Mutating a nanobody against D-aminoacyl-tRNA deacylase

The target is a bacterial D-aminoacyl-tRNA deacylase: MRTLVQRVTQAAVTVDSRTVGSIERGLLVFVGVGREDTVDEAEWLAKRVAGLRVFETPDGKMNLSVNEVGGSVLAVPQFTLYGECRKGMRPDFINAAPPDAARPVFDAFVDALRREKATVATGAFREHMHVTLVNDGPVTLWIERAHAASGAQAPVGVQ

The starting nanobody, numbered sequentially along its chain: QVQLVESGGGLVQAGGSLRLSCAASGSTSSIKLEGWYRQAPGKERELVAAIDFYTGGTYYADSVKGRFTISRDNAKNTVYLQMNSLKPEDTAVYYCAARDGVTRKSYWGQGTQVTVSS

In silico complex, binder last:
């Protein structure tokens, strides 16, 4: 499961010129679901995102989480985070979960953020979304969690 | 351009209460974050509490949670720290600090002494 996290002063998702989700100060989180991802990856990433200390204290150091500043999270489904771009000029997305498999895992990520006490708005699945944002910093972080079987270190000389 | 003036420090017995005030003056329209730091003798300065002017969100150090409350009076341009159930370990110089969201400058007050006797 892959997330691209941006610290924002504001962000919004529109579909057909209708706002479907918006936040002021907080985190815009693009969320890609891989084919092997489960609720476990979603919960782990939600705890990381909710606890990220990327907001400033009065001395100018990044010491506060989104909740500690009273900010919000805008979570946007984004399968293109699984784009493979090293094999040709056309990205392939074979490692992204199909929409029906991705939706329950994305929903688990949103539910887990809310269990961490975050205020969460969402984008829309299977829609052409326009995403507007003001990145504040800029601050942009890539956070990912591979499914446990794929994350295991294979022994050297296994044949 | 921004001046911060602390008041309300003093000597208090353990279990007592104090309220610190931080009045801000000057070019304050861009201040988005204010907080209280403290420094005990021989220790590093630590963040005690902060309030975000944009969201109203508050932060507290673990050592003061449930005992201290930060608040803001917009009309007076003043931030308060209500300190209840004071302990000798709370003895320190308390500093007000503010962060300008546009210029990215931090401003500091001169500090006020809080002494908690056992």
């Amino acid at each position: 499961m892959r997330t691209l996290v941006q610290r924002v002063t504001q962000a919004a998702v529109t579909v057909d010129s209708r706002t479907v989700g918006s936040i002021e100060r907080g985190l815009l989180v693009f969320v890609g679901v891989g084919r092997e991802d489960t609720v476990d990856e979603a919960e782990w990433l939600a705890k990381r995102v909710a606890g990220l200390r990327v907001f400033e204290t009065p001395d100018g150091k990044m010491n506060l989480s989104v909740n500690e500043v009273g900010g919000s999270v805008l979570a946007v489904p984004q399968f293109t985070l699984y784009g493979e771009c090293r094999k040709g000029m056309r990205p392939d997305f074979i490692n992204a979960a199909p929409p029906d498999a991705a939706r329950p895992v994305f929903d688990a990520f949103v539910d887990a953020l809310r269990r961490e006490k975050a205020t969460v708005a969402t984008g829309a699945f299977r829609e052409h979304m326009h995403v507007t944002l003001v990145n504040d910093g800029p601050v942009t972080l890539w956070i990912e969690r591979a499914h446990a079987a794929s994350g295991a270190q294979a022994p050297v000389g296994v044949q | 351009q921004v001046q911060l003036v602390e008041s309300g420090g003093g000597l208090v017995q353990a279990g007592g209460s104090l309220r610190l005030s931080c009045a801000a003056s000057g070019s304050t329209s861009s201040i988005k974050l204010e907080g209280w730091y403290r420094q005990a003798p021989g220790k590093e300065r630590e963040l005690v509490a902060a309030i975000d002017f944009y969201t109203g969100g508050t932060y507290y150090a673990d050592s003061v949670k449930g005992r201290f409350t930060i608040s803001r009076d917009n009309a007076k341009n003043t931030v308060y720290l209500q300190m209840n159930s004071l302990k000798p370990e709370d003895t320190a110089v308390y500093y007000c600090a503010a962060r300008d969201g546009v210029t990215r400058k931090s401003y500091w007050g001169q500090g006020t002494q809080v002494t908690v006797s056992s």

Every structure and binding outcome here comes from prediction, not measurement.

Problem. Does predicted binding get worse or better with the nanobody mutations Y54R and T55D?

Solution. Better, and this candidate becomes the current lead. In CDR2, Y54 lies against target E24 and R25, while T55 touches target R25, V69 and G70 and hydrogen-bonds to the V69 backbone. Their replacements form salt bridges, R54 with target D136 and D55 with target R25. These charge pairs may outweigh the lost hydrogen bond and R54's closeness to the positive R25, though neither mutation is tested alone.

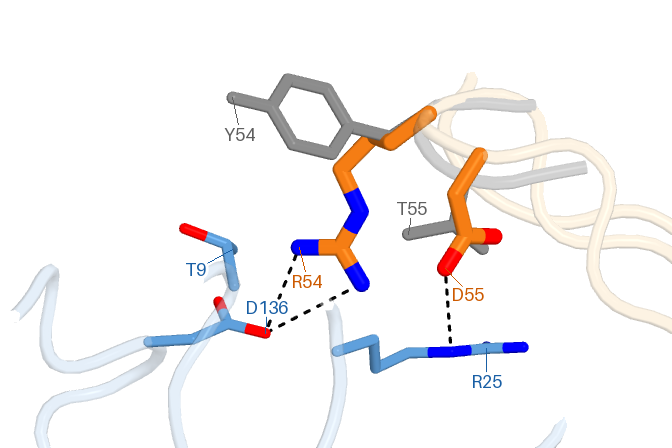
Y54R and T55D near target T9, R25 and D136, with old side chains gray, new ones orange and target residues blue. In every panel, a dashed line is a polar contact in that particular model; some don't hold up in repeat predictions, and the text doesn't count them.

Problem. Do L33F and G57E favour or disfavour modelled binding?

Solution. They strongly disfavour it, so the current lead stands. In CDR1, F33 rests on target E56, T57 and P58 just as L33 does. In CDR2, G57 grazes target R25, and E57 only grazes R25 and V69. Such similar contacts do not explain the drop.

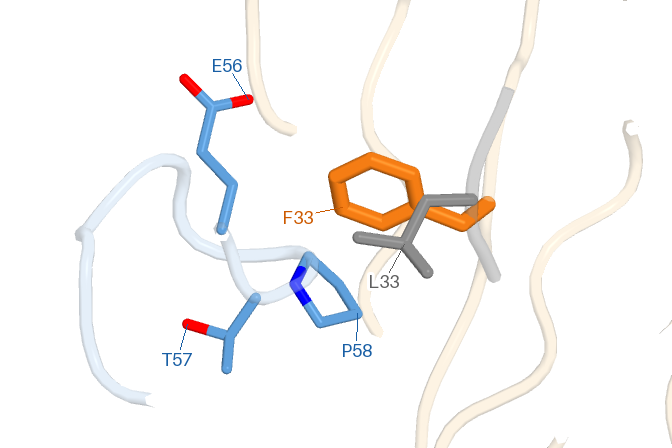
L33F beside target E56, T57 and P58.

Problem. Are G35N and R99Y expected to weaken the interaction?

Solution. Yes, greatly, and both are dropped. In the current lead, CDR1's G35 sits at the edge of target P58, while CDR3's R99 pairs with target E56 and lies against P58 and G60. The candidate cannot be placed reliably on the target. One possibility is that position 35 has little room for a side chain.

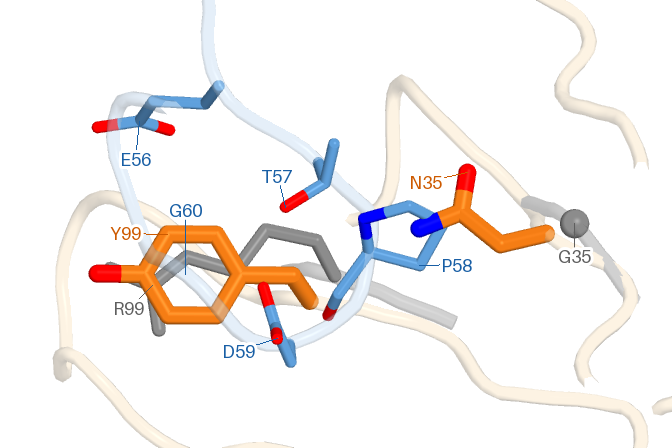
G35N and R99Y overlaid on the earlier pose, by the target loop from E56 to G60.

Problem. Is it true that T58S and A97Y would leave predicted binding unaffected?

Solution. No, it would fall sharply, and neither is kept. CDR2's T58 skims target E68, V69 and G70, and CDR3's A97 skims target P58. The candidate binds in a different modelled pose, where S58 has no lasting contact and Y97 only brushes target G151. The bulky tyrosine may not fit beside P58.

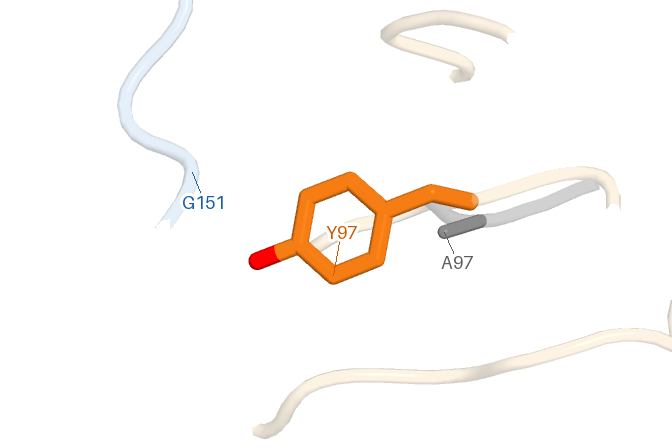
A97Y in the new pose, near target G151.

Problem. Is the G35F and S106V candidate predicted to strengthen or weaken binding?

Solution. It is predicted to weaken it greatly, and is discarded. No dependable pose emerges. CDR3's S106 hydrogen-bonds to the backbone of target P58 and touches D59, and valine lacks its hydroxyl. Phenylalanine at nanobody position 35 may also crowd P58.

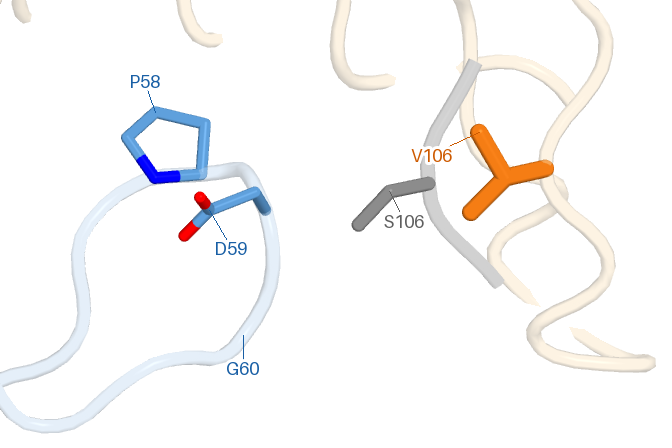
S106V beside target P58, D59 and G60.

Problem. Does computed binding get worse or better with R54M and R99H?

Solution. Much worse, so the current lead stays. The mutations remove two arginines that form salt bridges, R54 with target D136 and R99 with target E56. Losing both may matter, but the candidate's placement is too uncertain to show why it suffers.

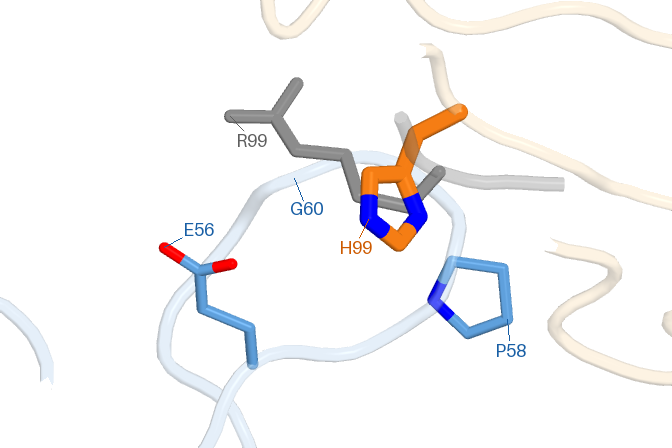
R99H overlaid on the earlier pose, near target E56, P58 and G60.

Problem. Do R54T and Y59L favour or disfavour predicted binding?

Solution. They heavily disfavour it and are set aside. Threonine cannot keep R54's salt bridge with target D136. CDR2's Y59 lies against target L64 and the helix residue E68, a surface that leucine may cover less well than a flat ring. Without a trustworthy pose, this remains an inference.

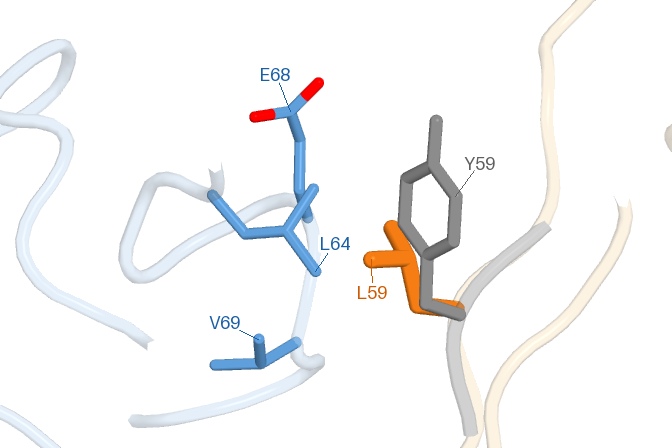
Y59L overlaid on the earlier pose, near target L64, E68 and V69.

Problem. Do R54Q and G57E weaken the modelled interaction?

Solution. Yes, severely, and the current lead is unchanged. Glutamine gives up R54's charge pairing with target D136, and glutamate adds a negative charge where G57 just reaches target R25. The pose is unresolved. Both candidates carrying G57E fare badly, which casts suspicion on it without isolating it.

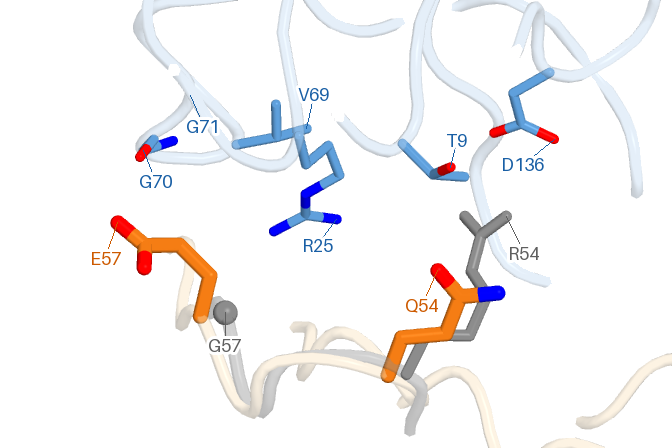
R54Q and G57E overlaid on the earlier pose, near target R25, V69, G70 and D136.

Problem. Is it true that G57A and S106A would leave computed binding unaffected?

Solution. No, it would drop steeply, and both are rejected. No convincing pose is found. Nanobody G57 has only slight contact with target R25 to lose, whereas S106 has its hydrogen bond to the backbone of target P58. The missing hydroxyl is a plausible cause, though G57A may contribute.

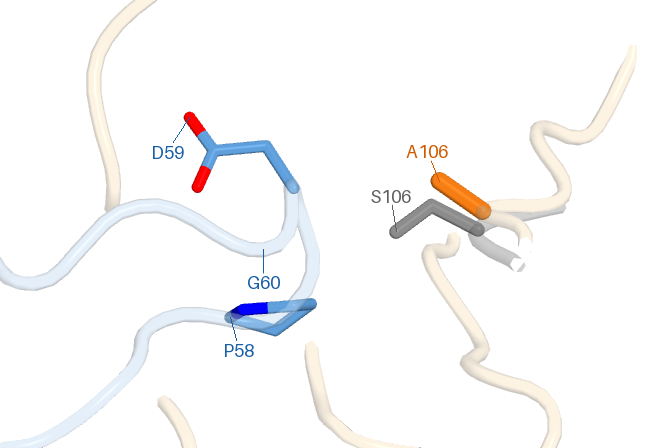
S106A overlaid on the earlier pose, near target P58, D59 and G60.

Problem. Is the E34Q and R104K candidate predicted to strengthen or weaken binding?

Solution. It is predicted to strengthen it, and becomes the current lead, retaining R54 and D55. CDR1 position 34 only brushes target P58, before and after. CDR3's R104 grazes target G137, and K104 makes no consistent contact. The contacts do not account for the gain, although removing a negative charge near the target's acidic E56 and D59 could help.

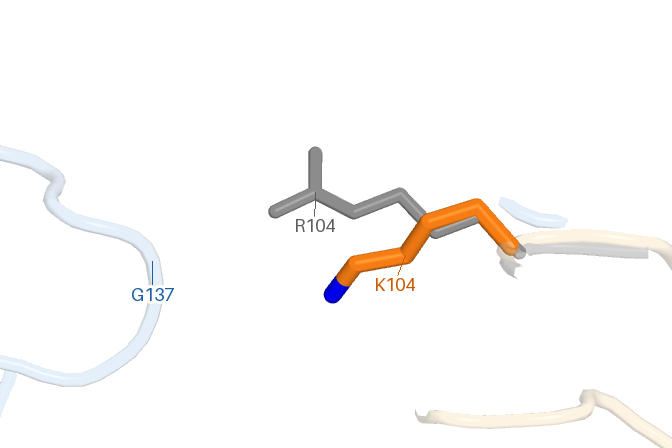
R104K near target G137.

Problem. Does predicted binding get worse or better with D55E and S106V?

Solution. Far worse, and neither is carried forward. The longer E55 loses D55's salt bridge with target R25 and merely skims target T9, while nanobody D52 also loses its packing against R25. V106 still touches target D59 but no longer hydrogen-bonds to the P58 backbone. Every candidate replacing S106 does poorly, suggesting that this bond matters.

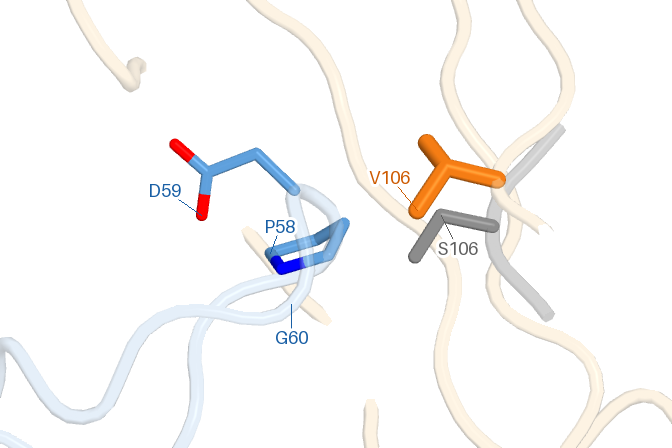
S106V next to target P58, D59 and G60.

Problem. Do D55W and R99N favour or disfavour modelled binding?

Solution. Neither, it seems, so the current lead stays. W55 lies against target R25 without D55's salt bridge, and nanobody D52 loses its packing there. R99 touches target P58 and G60 in the current lead, while N99 keeps only P58. Nanobody S106 gains a hydrogen bond to the target G60 backbone, perhaps offsetting these losses. Neither D55 nor R99 appears indispensable.

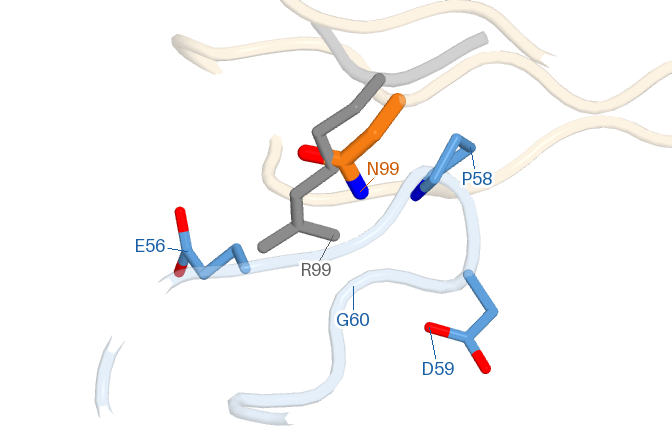
R99N beside target E56, P58, D59 and G60.

Problem. Are D52S and R54E expected to weaken the interaction?

Solution. No, it is essentially unaffected, and the current lead remains. In CDR2, S52 gives up D52's salt bridge with target R25, and E54 puts a like charge near target D136 in place of R54's salt bridge. Nanobody L33 also loses touch with target E56. Relief of the repulsion between R54 and R25 might compensate. The loss of R54's salt bridge alone therefore seems unlikely to explain the earlier drops.

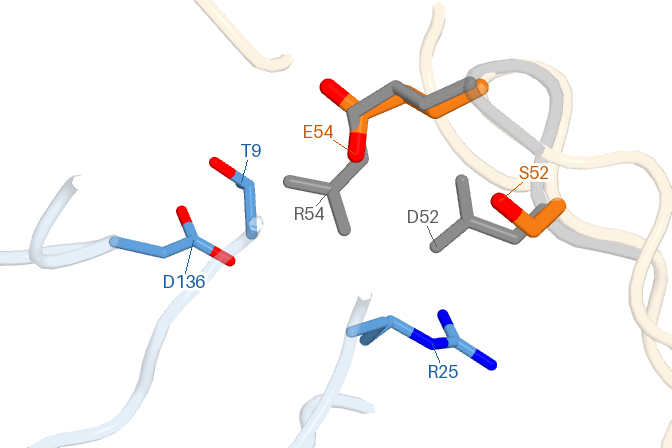
D52S and R54E near target T9, R25 and D136.

Problem. Is it true that L33S and Y59K would leave predicted binding unaffected?

Solution. No, it would fall a long way, and both are dropped. L33 covers target E56, T57 and P58, whereas the small, polar S33 hardly reaches P58. K59 keeps Y59's contacts with target L64 and E68 and adds a salt bridge to E68. Nanobody K104 replaces R54 as the partner of target D136, while nanobody L47 and D52 lose packing on target T57 and R25, respectively. The new charge pairs apparently cannot make up for the lost packing.

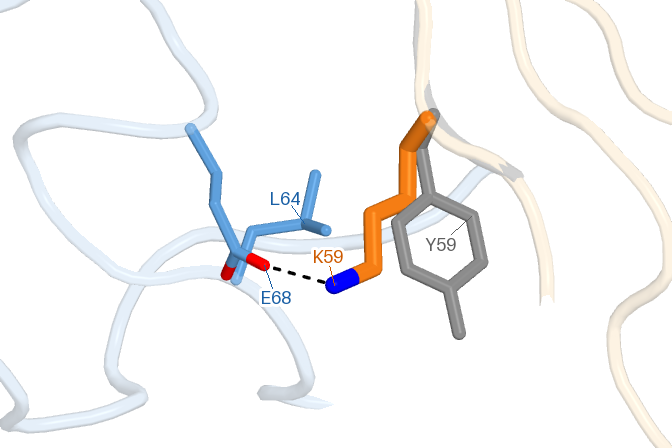
Y59K in the new pose, beside target L64 and E68.

Problem. Is the Q34L and R99F candidate predicted to strengthen or weaken binding?

Solution. Neither; predicted binding stays about the same, and the current lead holds. L34, like Q34, only grazes target P58. F99 keeps R99's contacts with target P58 and G60 and adds E56. Elsewhere, nanobody K32 pairs with target D136, A97 meets target P58, and S106 hydrogen-bonds to the target G60 backbone. The extra contacts bring no clear gain, but position 99 evidently can accept a ring.

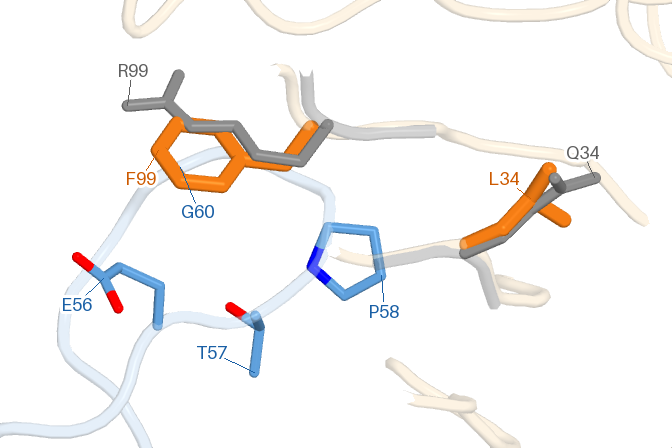
Q34L and R99F by target E56, T57, P58 and G60.

Problem. Does computed binding get worse or better with D52W and G57Y?

Solution. Better, and this candidate becomes the current lead. W52 trades D52's salt bridge with target R25 for packing across R25, L64 and V69. Y57 rests on target V69 and G70, which G57 does not reach. Nanobody R54 switches from target D136 to E24, K104 pairs with D136, and L33 loses contact with target E56. The two rings probably help by covering a largely nonpolar patch, though their separate contributions are unknown.

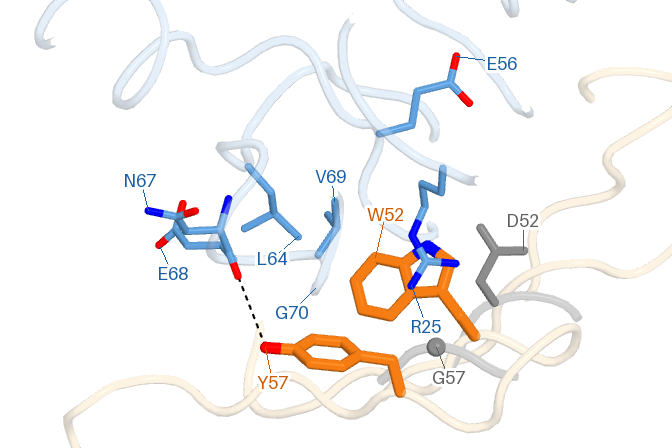
D52W and G57Y near target R25, L64, V69 and G70.

This last candidate is the best overall, with a confidently modelled interface and far better predicted binding than the start. It carries E34Q, D52W, Y54R, T55D, G57Y and R104K: QVQLVESGGGLVQAGGSLRLSCAASGSTSSIKLQGWYRQAPGKERELVAAIWFRDGYTYYADSVKGRFTISRDNAKNTVYLQMNSLKPEDTAVYYCAARDGVTKKSYWGQGTQVTVSS

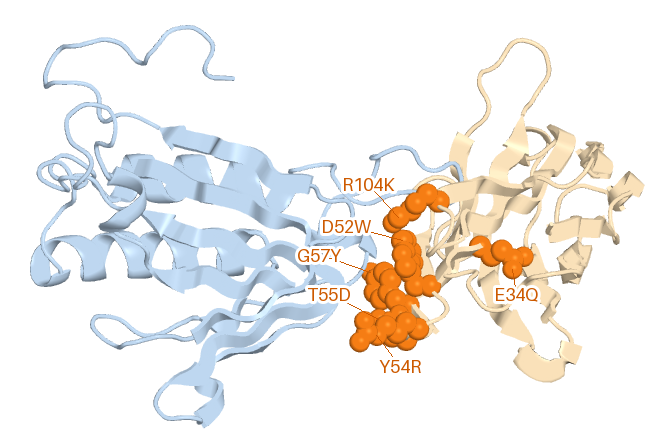
The final complex, with the target pale blue, the nanobody pale orange and the mutated side chains as orange spheres.

The predictions favour a close grip on the target loop from E56 to G60. Nanobody L33, L47 and A50 supply nonpolar packing around P58, Y37 and W108 meet D59, and Y37 and S106 hydrogen-bond to the loop's backbone. They also favour aromatic side chains at nanobody positions 52, 57 and 59, covering the target surface from L64 to G70.

Charge pairs appear more negotiable. The final nanobody sets K32 and R99 against target E56, R54 against E24, D55 against R25 and K104 against D136, yet positions 54, 55 and 99 each tolerate very different residues in some combinations. With the caution that mutations always come in pairs, the predictions argue against replacing nanobody L33, Y59 or S106, enlarging G35 or A97, and putting glutamate at position 57.